Side-chain replacements in a minibinder against a bacterial thioesterase superfamily protein

An exposed strand edge offers backbone hydrogen bonds to a partner that lines up with it, while a helix face calls for side chains of matching shape and polarity. The site on this bacterial thioesterase superfamily protein posed both problems at once, with greasy and charged groups lying close together.

The target sequence was: MTDTVRETRRVRLPEGKMPALRVEPLPKDTNQHGDVFGGWVMSQVDLAGGITAMRYCLSRKVVTRAVSSFTFENPIRVGDVVSVYTDIVKVGTSSITIKVEVYAERLTKAHNTIDLVTQATLVYVCLGPDGRPIPIEESRKRYFEAHPEETDDQGSHPWDPQIKS

The 86-residue starting binder was: MSRYDEPFDEERTIEVTDRVGDRVETVDVPVRLRLDARGRLRVRFSHERIFVVLTFHGRYRDDFLDAAEFPLFNNDPRRELTIRLR

Predicted structure:
């Protein structure tokens, strides 16, 4: 089976894309052997997904509704550079489904290695002022009504991510 | 070779510890565990408005099945959740 190692040999960071987060774990985020706690990884994933959801909804009022397909592939260690990338893969009326990928860059020698260490799919819900779900289009409309100068080119907002399907 | 080689699909209980500020509450929550033939463990449960599905491989799977604690977050920096298989 000569081609089954495609992930380990050819893993690269997503090209032409900025990560939602880039961070190094600290010793306090690890066990006594330097292995990063799985909970730390989940926190980074949820933060990255939340940021992406807030930007799309043009609102800080988003909550995590579901964490699905959260896969812990490879351990992260102290000294790794961790980059978290997000993609919007589905937009419902009040919900947004975001795929999250976590990469670890091992900067220990002249030859850096990169591993895909976690994948997740999260669902966020946009909330209105009363704390109940609100259509995302309504949330975005309220934003642009309050910031008319940001839509004077009649196009999409500059930081709207493309929906990946 | 993994310690958990044979597939299974069962309902178990996880212990969920919910920390909000100085309050600590621990409750037992039903969990569905499915180990497939590839050695992937799917963990599914719901707790307080959040539906959670996790997939564990290798060392993280073995740690979870050996009742290690796994912290979780839900967009609330003042609230910490941990889970542990019972």

At the start, binder strand 4 paired with the target backbone between R65 and F72. Binder strand 5 lay against target G38 and G39, on a helix that continued through M42 and D46, and binder helix 1 reached the loop holding target D35. All structures and binding effects described here were predicted by computation, and none was measured. Each round was compared with the baseline, meaning the best design up to that point.

Round 1. The binder loop replacement D76→R was predicted to leave binding about the same. The aspartate had no stable partner on the target, and the longer arginine only grazed target V62 and V63. Elsewhere, binder V53 gained backbone pairing with target S69, while binder R49 lost its hydrogen bond to target R65. Reversing the charge produced no salt bridge, and the starting design remained the baseline.

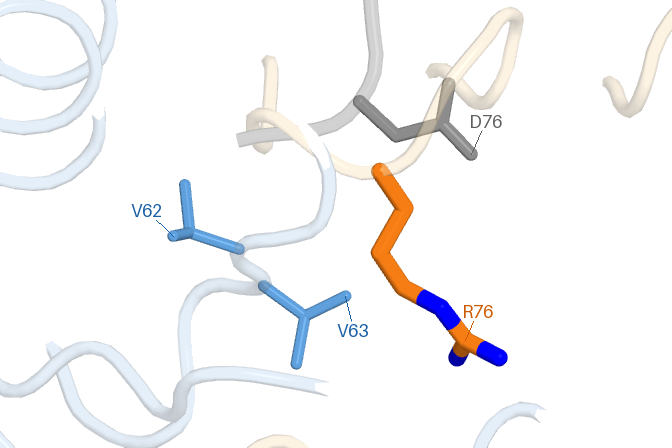
D76→R near target V62 and V63, with the old binder laid onto the new pose; close-ups show the old side chain in gray, the new one in orange and target residues in blue. Each close-up shows one of several predicted models, with close polar atoms joined by dashes; the text counts only contacts that most of the models share.

Round 2. I50→S, in binder strand 4, was predicted to weaken binding. The isoleucine had only brushed target T64 and R65, yet the serine variant could not be placed reliably on the target. Such light contact did not explain the result, although a branched, hydrophobic residue may have helped the strand hold its shape. I50 was retained.

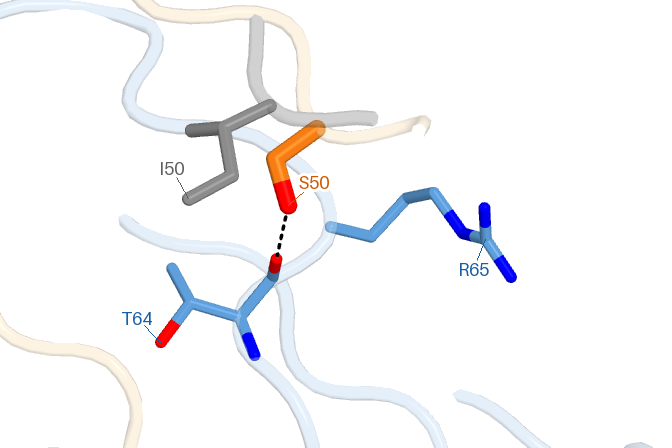
I50→S beside target T64 and R65.

Round 3. With F73→H in binder strand 5, the prediction was for weaker binding. The phenylalanine had skimmed S43 and D46 on the target helix, and with histidine no dependable arrangement of the complex emerged. A more polar ring may have suited this spot less well, but there were no new contacts to check that against. The baseline stood.

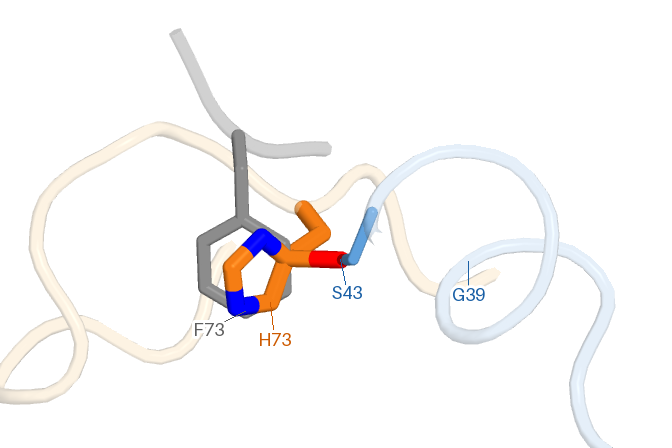
F73→H with target G39 and S43.

Round 4. V53→E in binder strand 4 and F73→P in strand 5 were together predicted to strengthen binding. E53 kept the valine's backbone pairing with target V67 and its contact with S68, and added pairing with target F70. P73 nestled against target D46, V67 and L122, whereas the phenylalanine had made only glancing contact. Binder N75 also met target Y124. The compact proline may have let the strand sit closer, but neither replacement was tested alone, so the credit could not be divided. Both entered the baseline.

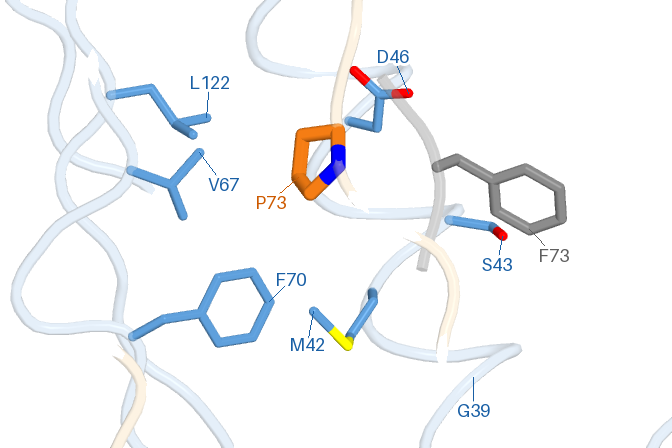
F73→P among target G39, M42, S43, D46, V67, F70 and L122.

Round 5. Tried on this new baseline, D76→R was predicted to weaken binding and was set aside. Neither residue engaged the target consistently from this binder loop, so the contacts offered no explanation. The comparison with round 1 showed that a replacement tolerated in one design could carry a cost in a close relative.

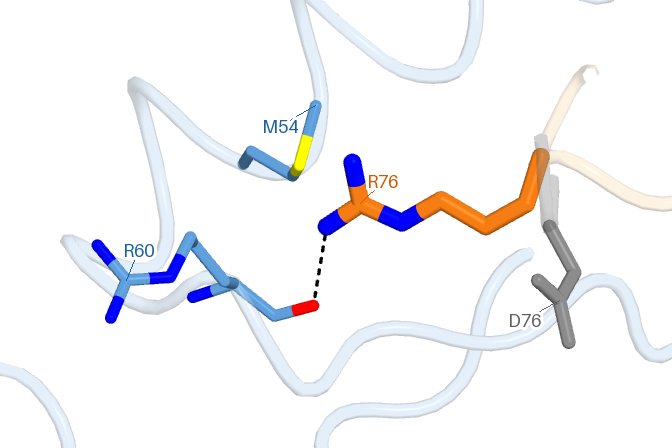
D76→R with target M54 and R60.

Round 6. P71→E, in binder strand 5, was predicted to weaken binding greatly. The proline had rested on target G39 and M42, while the glutamate variant had no trustworthy placement. A glycine and a methionine offer little to compensate a buried charge, which probably made glutamate a poor match. The proline stayed.

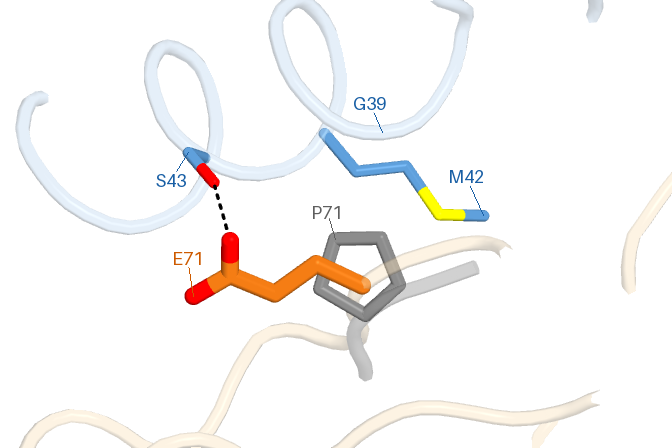
P71→E beside target G39, M42 and S43.

Round 7. At the same position, P71→S was predicted to weaken binding, though less severely. Serine still lay against target G39 but no longer reached M42. Together with round 6, this suggested that the patch preferred proline's compact nonpolar ring, and perhaps its stiff backbone. The baseline was unchanged.

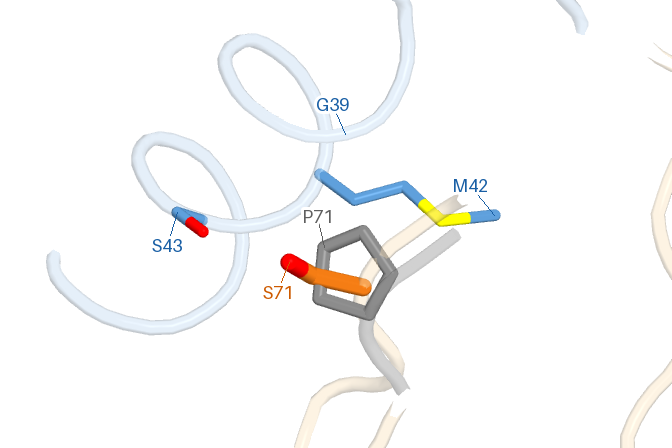
P71→S beside target G39, M42 and S43.

Round 8. Next along binder strand 5, L72→I was predicted to strengthen binding. Leucine had grazed only target D46, whereas isoleucine lightly touched M42 and V67 as well, and binder N74 gained a backbone hydrogen bond to target T64. Isoleucine has the same atoms as leucine but branches nearer the backbone, which favors an extended chain and may have improved the strand's alignment. I72 was carried forward.

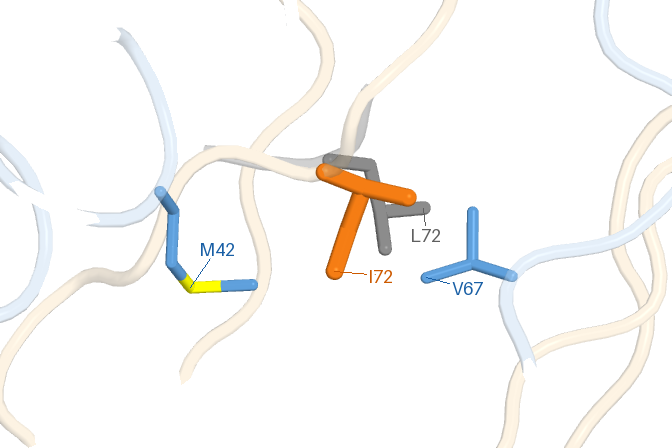
L72→I with target M42 and V67.

Round 9. A large weakening of binding was predicted for I72→Q. Glutamine kept none of the isoleucine's light contacts. Backbone hydrogen bonds from binder E53 to target F70 and from binder N74 to target T64 also disappeared, although binder P73 gained contact with target M42. A hydrophobic residue here seemed to support the surrounding interface, and I72 remained.

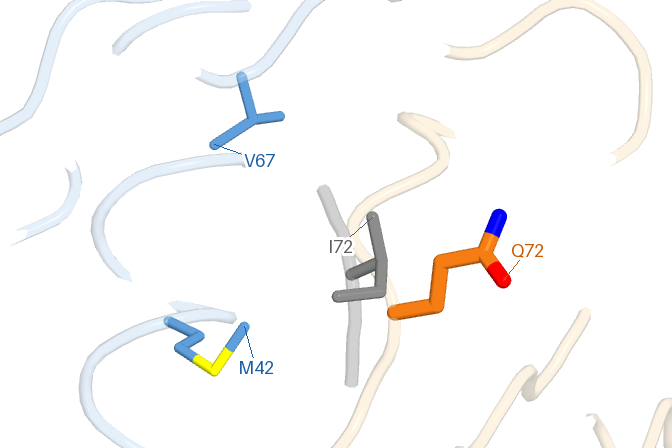
I72→Q with target M42 and V67.

Round 10. F51→P, in binder strand 4, made little difference to predicted binding. Proline preserved the contact with target A66 and the backbone pairing with V67, but lost the pairing with R65, consistent with its lack of an amide hydrogen. Binder R49 lost both a hydrogen bond and a close like-charge approach to target R65. Binder I50 left target T64, while binder P73 reached target F70. These changes may have cancelled out, and F51 was kept.

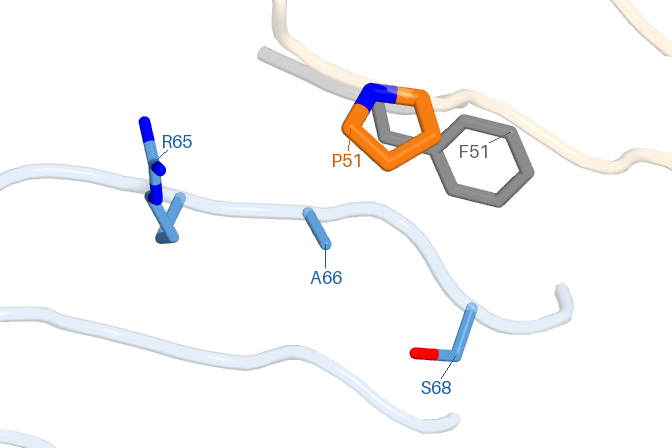
F51→P alongside target R65, A66 and S68.

Round 11. N75→D, in the binder loop after strand 5, was predicted to weaken binding sharply. Asparagine had made a backbone hydrogen bond to target D46, bonded through its side chain to the backbone of V62, and leaned on Y124. Aspartate merely lay against target V63, and binder R49 and E53 lost hydrogen bonds too. Although similar in shape, the carboxylate could not donate a hydrogen bond, and its charge was probably unwelcome near target D46. It was not adopted.

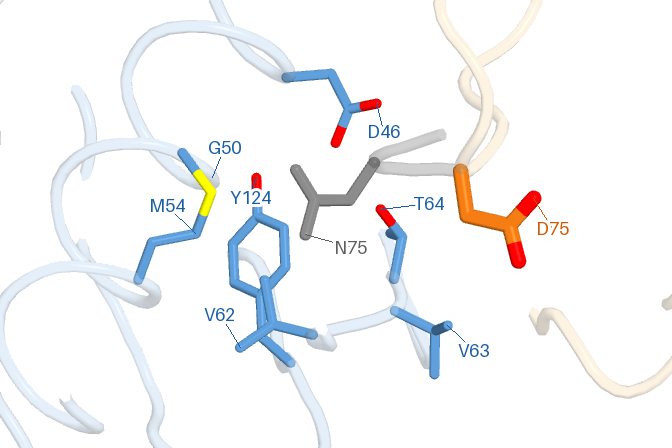
N75→D among target D46, G50, M54, V62, V63, T64 and Y124.

Round 12. N75→V was predicted to weaken binding. Valine retained the backbone hydrogen bond to target D46 and fitted against G50, V62, V63 and Y124, but its side chain could not bond to the V62 backbone. Binder P73 gained contact with target F70, while binder R59 lost its packing against target D35. The added nonpolar contact apparently did not repay the missing hydrogen bond, and N75 stayed.

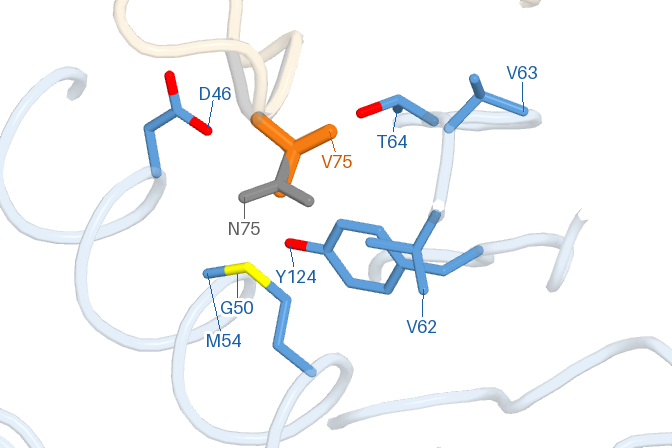
N75→V among target D46, G50, M54, V62, V63, T64 and Y124.

Round 13. For N75→I, predicted binding again weakened. Isoleucine kept the backbone bond to target D46 and touched G50, V62 and Y124, while binder F70 came away from target G38. All three alternatives to asparagine lacked a side-chain hydrogen-bond donor, which pointed to the bond with the target V62 backbone as the feature worth preserving. The baseline held.

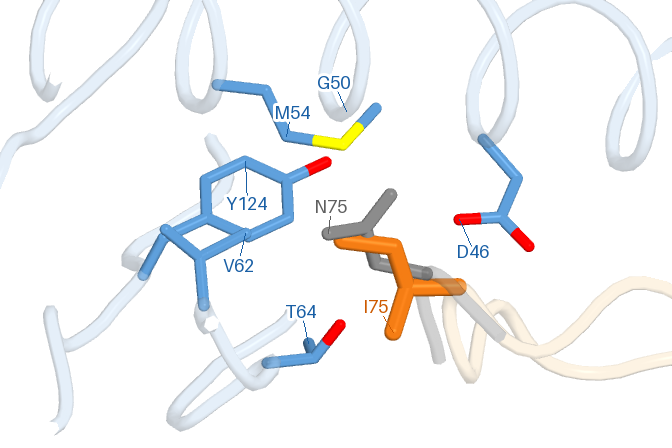
N75→I among target D46, G50, M54, V62, T64 and Y124.

Round 14. P71→L and P73→Y, both in binder strand 5, were jointly predicted to weaken binding by a wide margin. P71 had sat against target G39, and P73 against target D46 and V67, but the variant could not be positioned with confidence. Larger side chains may have crowded the target helix, or losing the prolines may have loosened the binder backbone. Neither replacement could be blamed alone, and both were dropped.

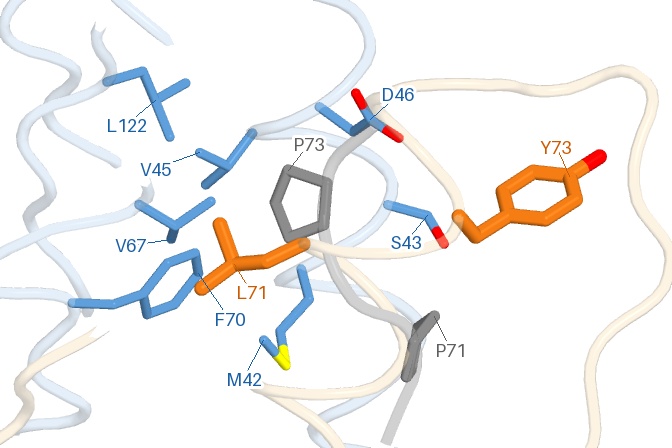
P71→L and P73→Y, with the variant laid onto the earlier design's pose, near target M42, S43, V45, D46, V67, F70 and L122.

Round 15. At the end of binder strand 5, N74→L was predicted to strengthen binding. Leucine kept the backbone hydrogen bonds to target D46 and T64 and added direct backbone pairing with T64. Binder P73 also bonded to T64, and binder N75 reached target M54, although binder R49 and I50 lost their links to target R65 and T64. Because the new bonds involved the main chain, leucine probably acted by settling the strand's conformation. L74 joined the baseline.

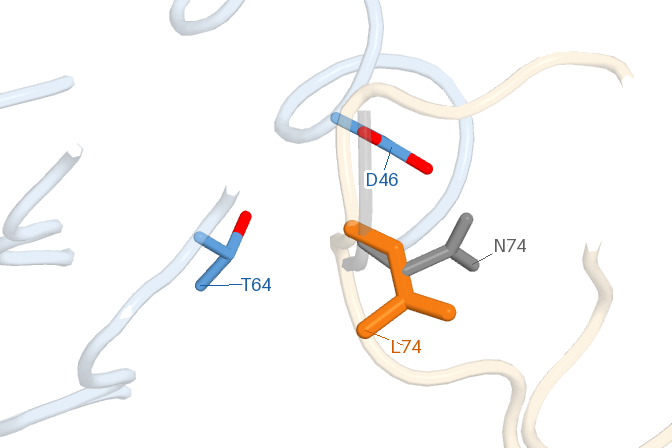
N74→L beside target D46 and T64.

Round 16. Y60→A, in binder helix 1, left predicted binding essentially unchanged. Tyrosine had hydrogen-bonded to the backbone of target V36 and I76 and lain against G38, F72 and P75, whereas alanine scarcely reached target T71. Other contacts rearranged: binder R40 met target F70, binder E53 switched its pairing from target F70 to S69, and binder L54 left target M42. The new contacts may have offset the losses. The baseline kept Y60.

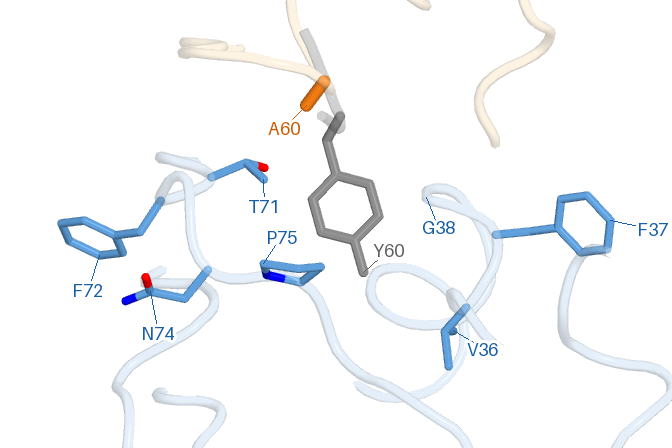
Y60→A with target V36, F37, G38, T71, F72, N74 and P75.

Round 17. P77→G, in the binder loop before strand 6, was predicted to strengthen binding. Proline had only skimmed target R60, while glycine made a backbone hydrogen bond to target D46, and the binder shifted on the site. Binder R40 met target F70, binder E53 moved its pairing from target F70 to S69, and binder V52 and L54 lost contact with target V67 and M42. Glycine supplied an amide hydrogen and flexibility, which plausibly let the loop turn toward the carboxylate. G77 was carried forward.

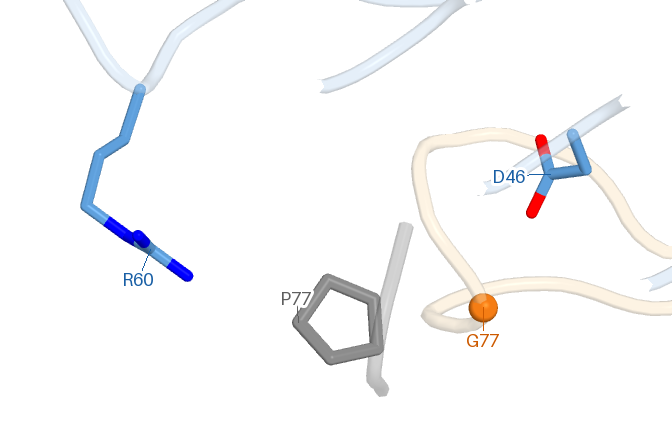
P77→G near target D46 and R60.

Round 18. R44→Q, in binder strand 3, was predicted to have no appreciable effect on binding. Neither side chain made lasting contact with the target, although binder Y60 gained contact with target P75. The positive charge therefore seemed unimportant to the interface, and the baseline kept R44.

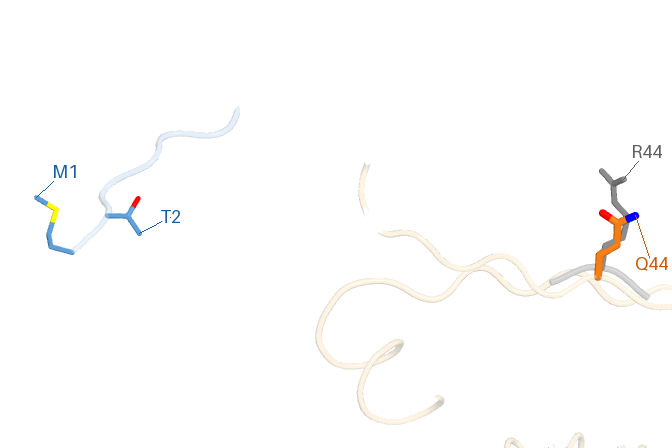
R44→Q with target M1 and T2.

The best design overall came from round 17 and carried V53→E, L72→I, F73→P, N74→L and P77→G. It was predicted to bind far more strongly than the start, and its interface was modelled with confidence.

Its sequence was: MSRYDEPFDEERTIEVTDRVGDRVETVDVPVRLRLDARGRLRVRFSHERIFVELTFHGRYRDDFLDAAEFPIPLNDGRRELTIRLR

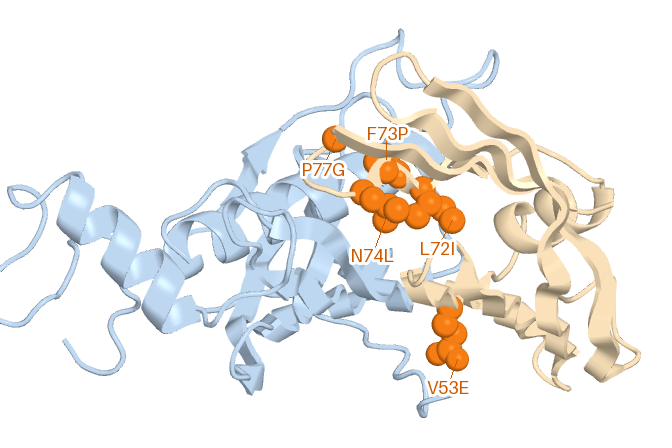
The whole final complex, with the target in pale blue, the binder in pale orange and side chains that differ from the start as orange spheres.

The predictions favored a binder that satisfied this target largely through backbone hydrogen bonds. Binder F51, E53 and T55 paired along the target strand from R65 to T71, while the backbones of binder N75, D76 and G77 gathered around target D46. In that loop, the preferred residues were a hydrogen-bond-donating asparagine at 75 and a flexible glycine at 77.

Along binder strand 5, the predictions favored nonpolar side chains: proline at 71 against target G39, branched isoleucine at 72, and leucine at 74 against target T64. Proline at 73, introduced together with E53, fitted against target M42, S43 and D46. Binder positions 44, 51 and 60 each tolerated the replacement tried, so a well-connected side chain was not necessarily an essential one.

The choices to avoid, by these predictions, were polar or charged residues at binder positions 71 and 72, histidine at 73, bulky residues at 71 and 73 together, and acidic or purely hydrophobic residues at 75. Serine at 50 was also disfavored, and arginine at 76 was at best neutral.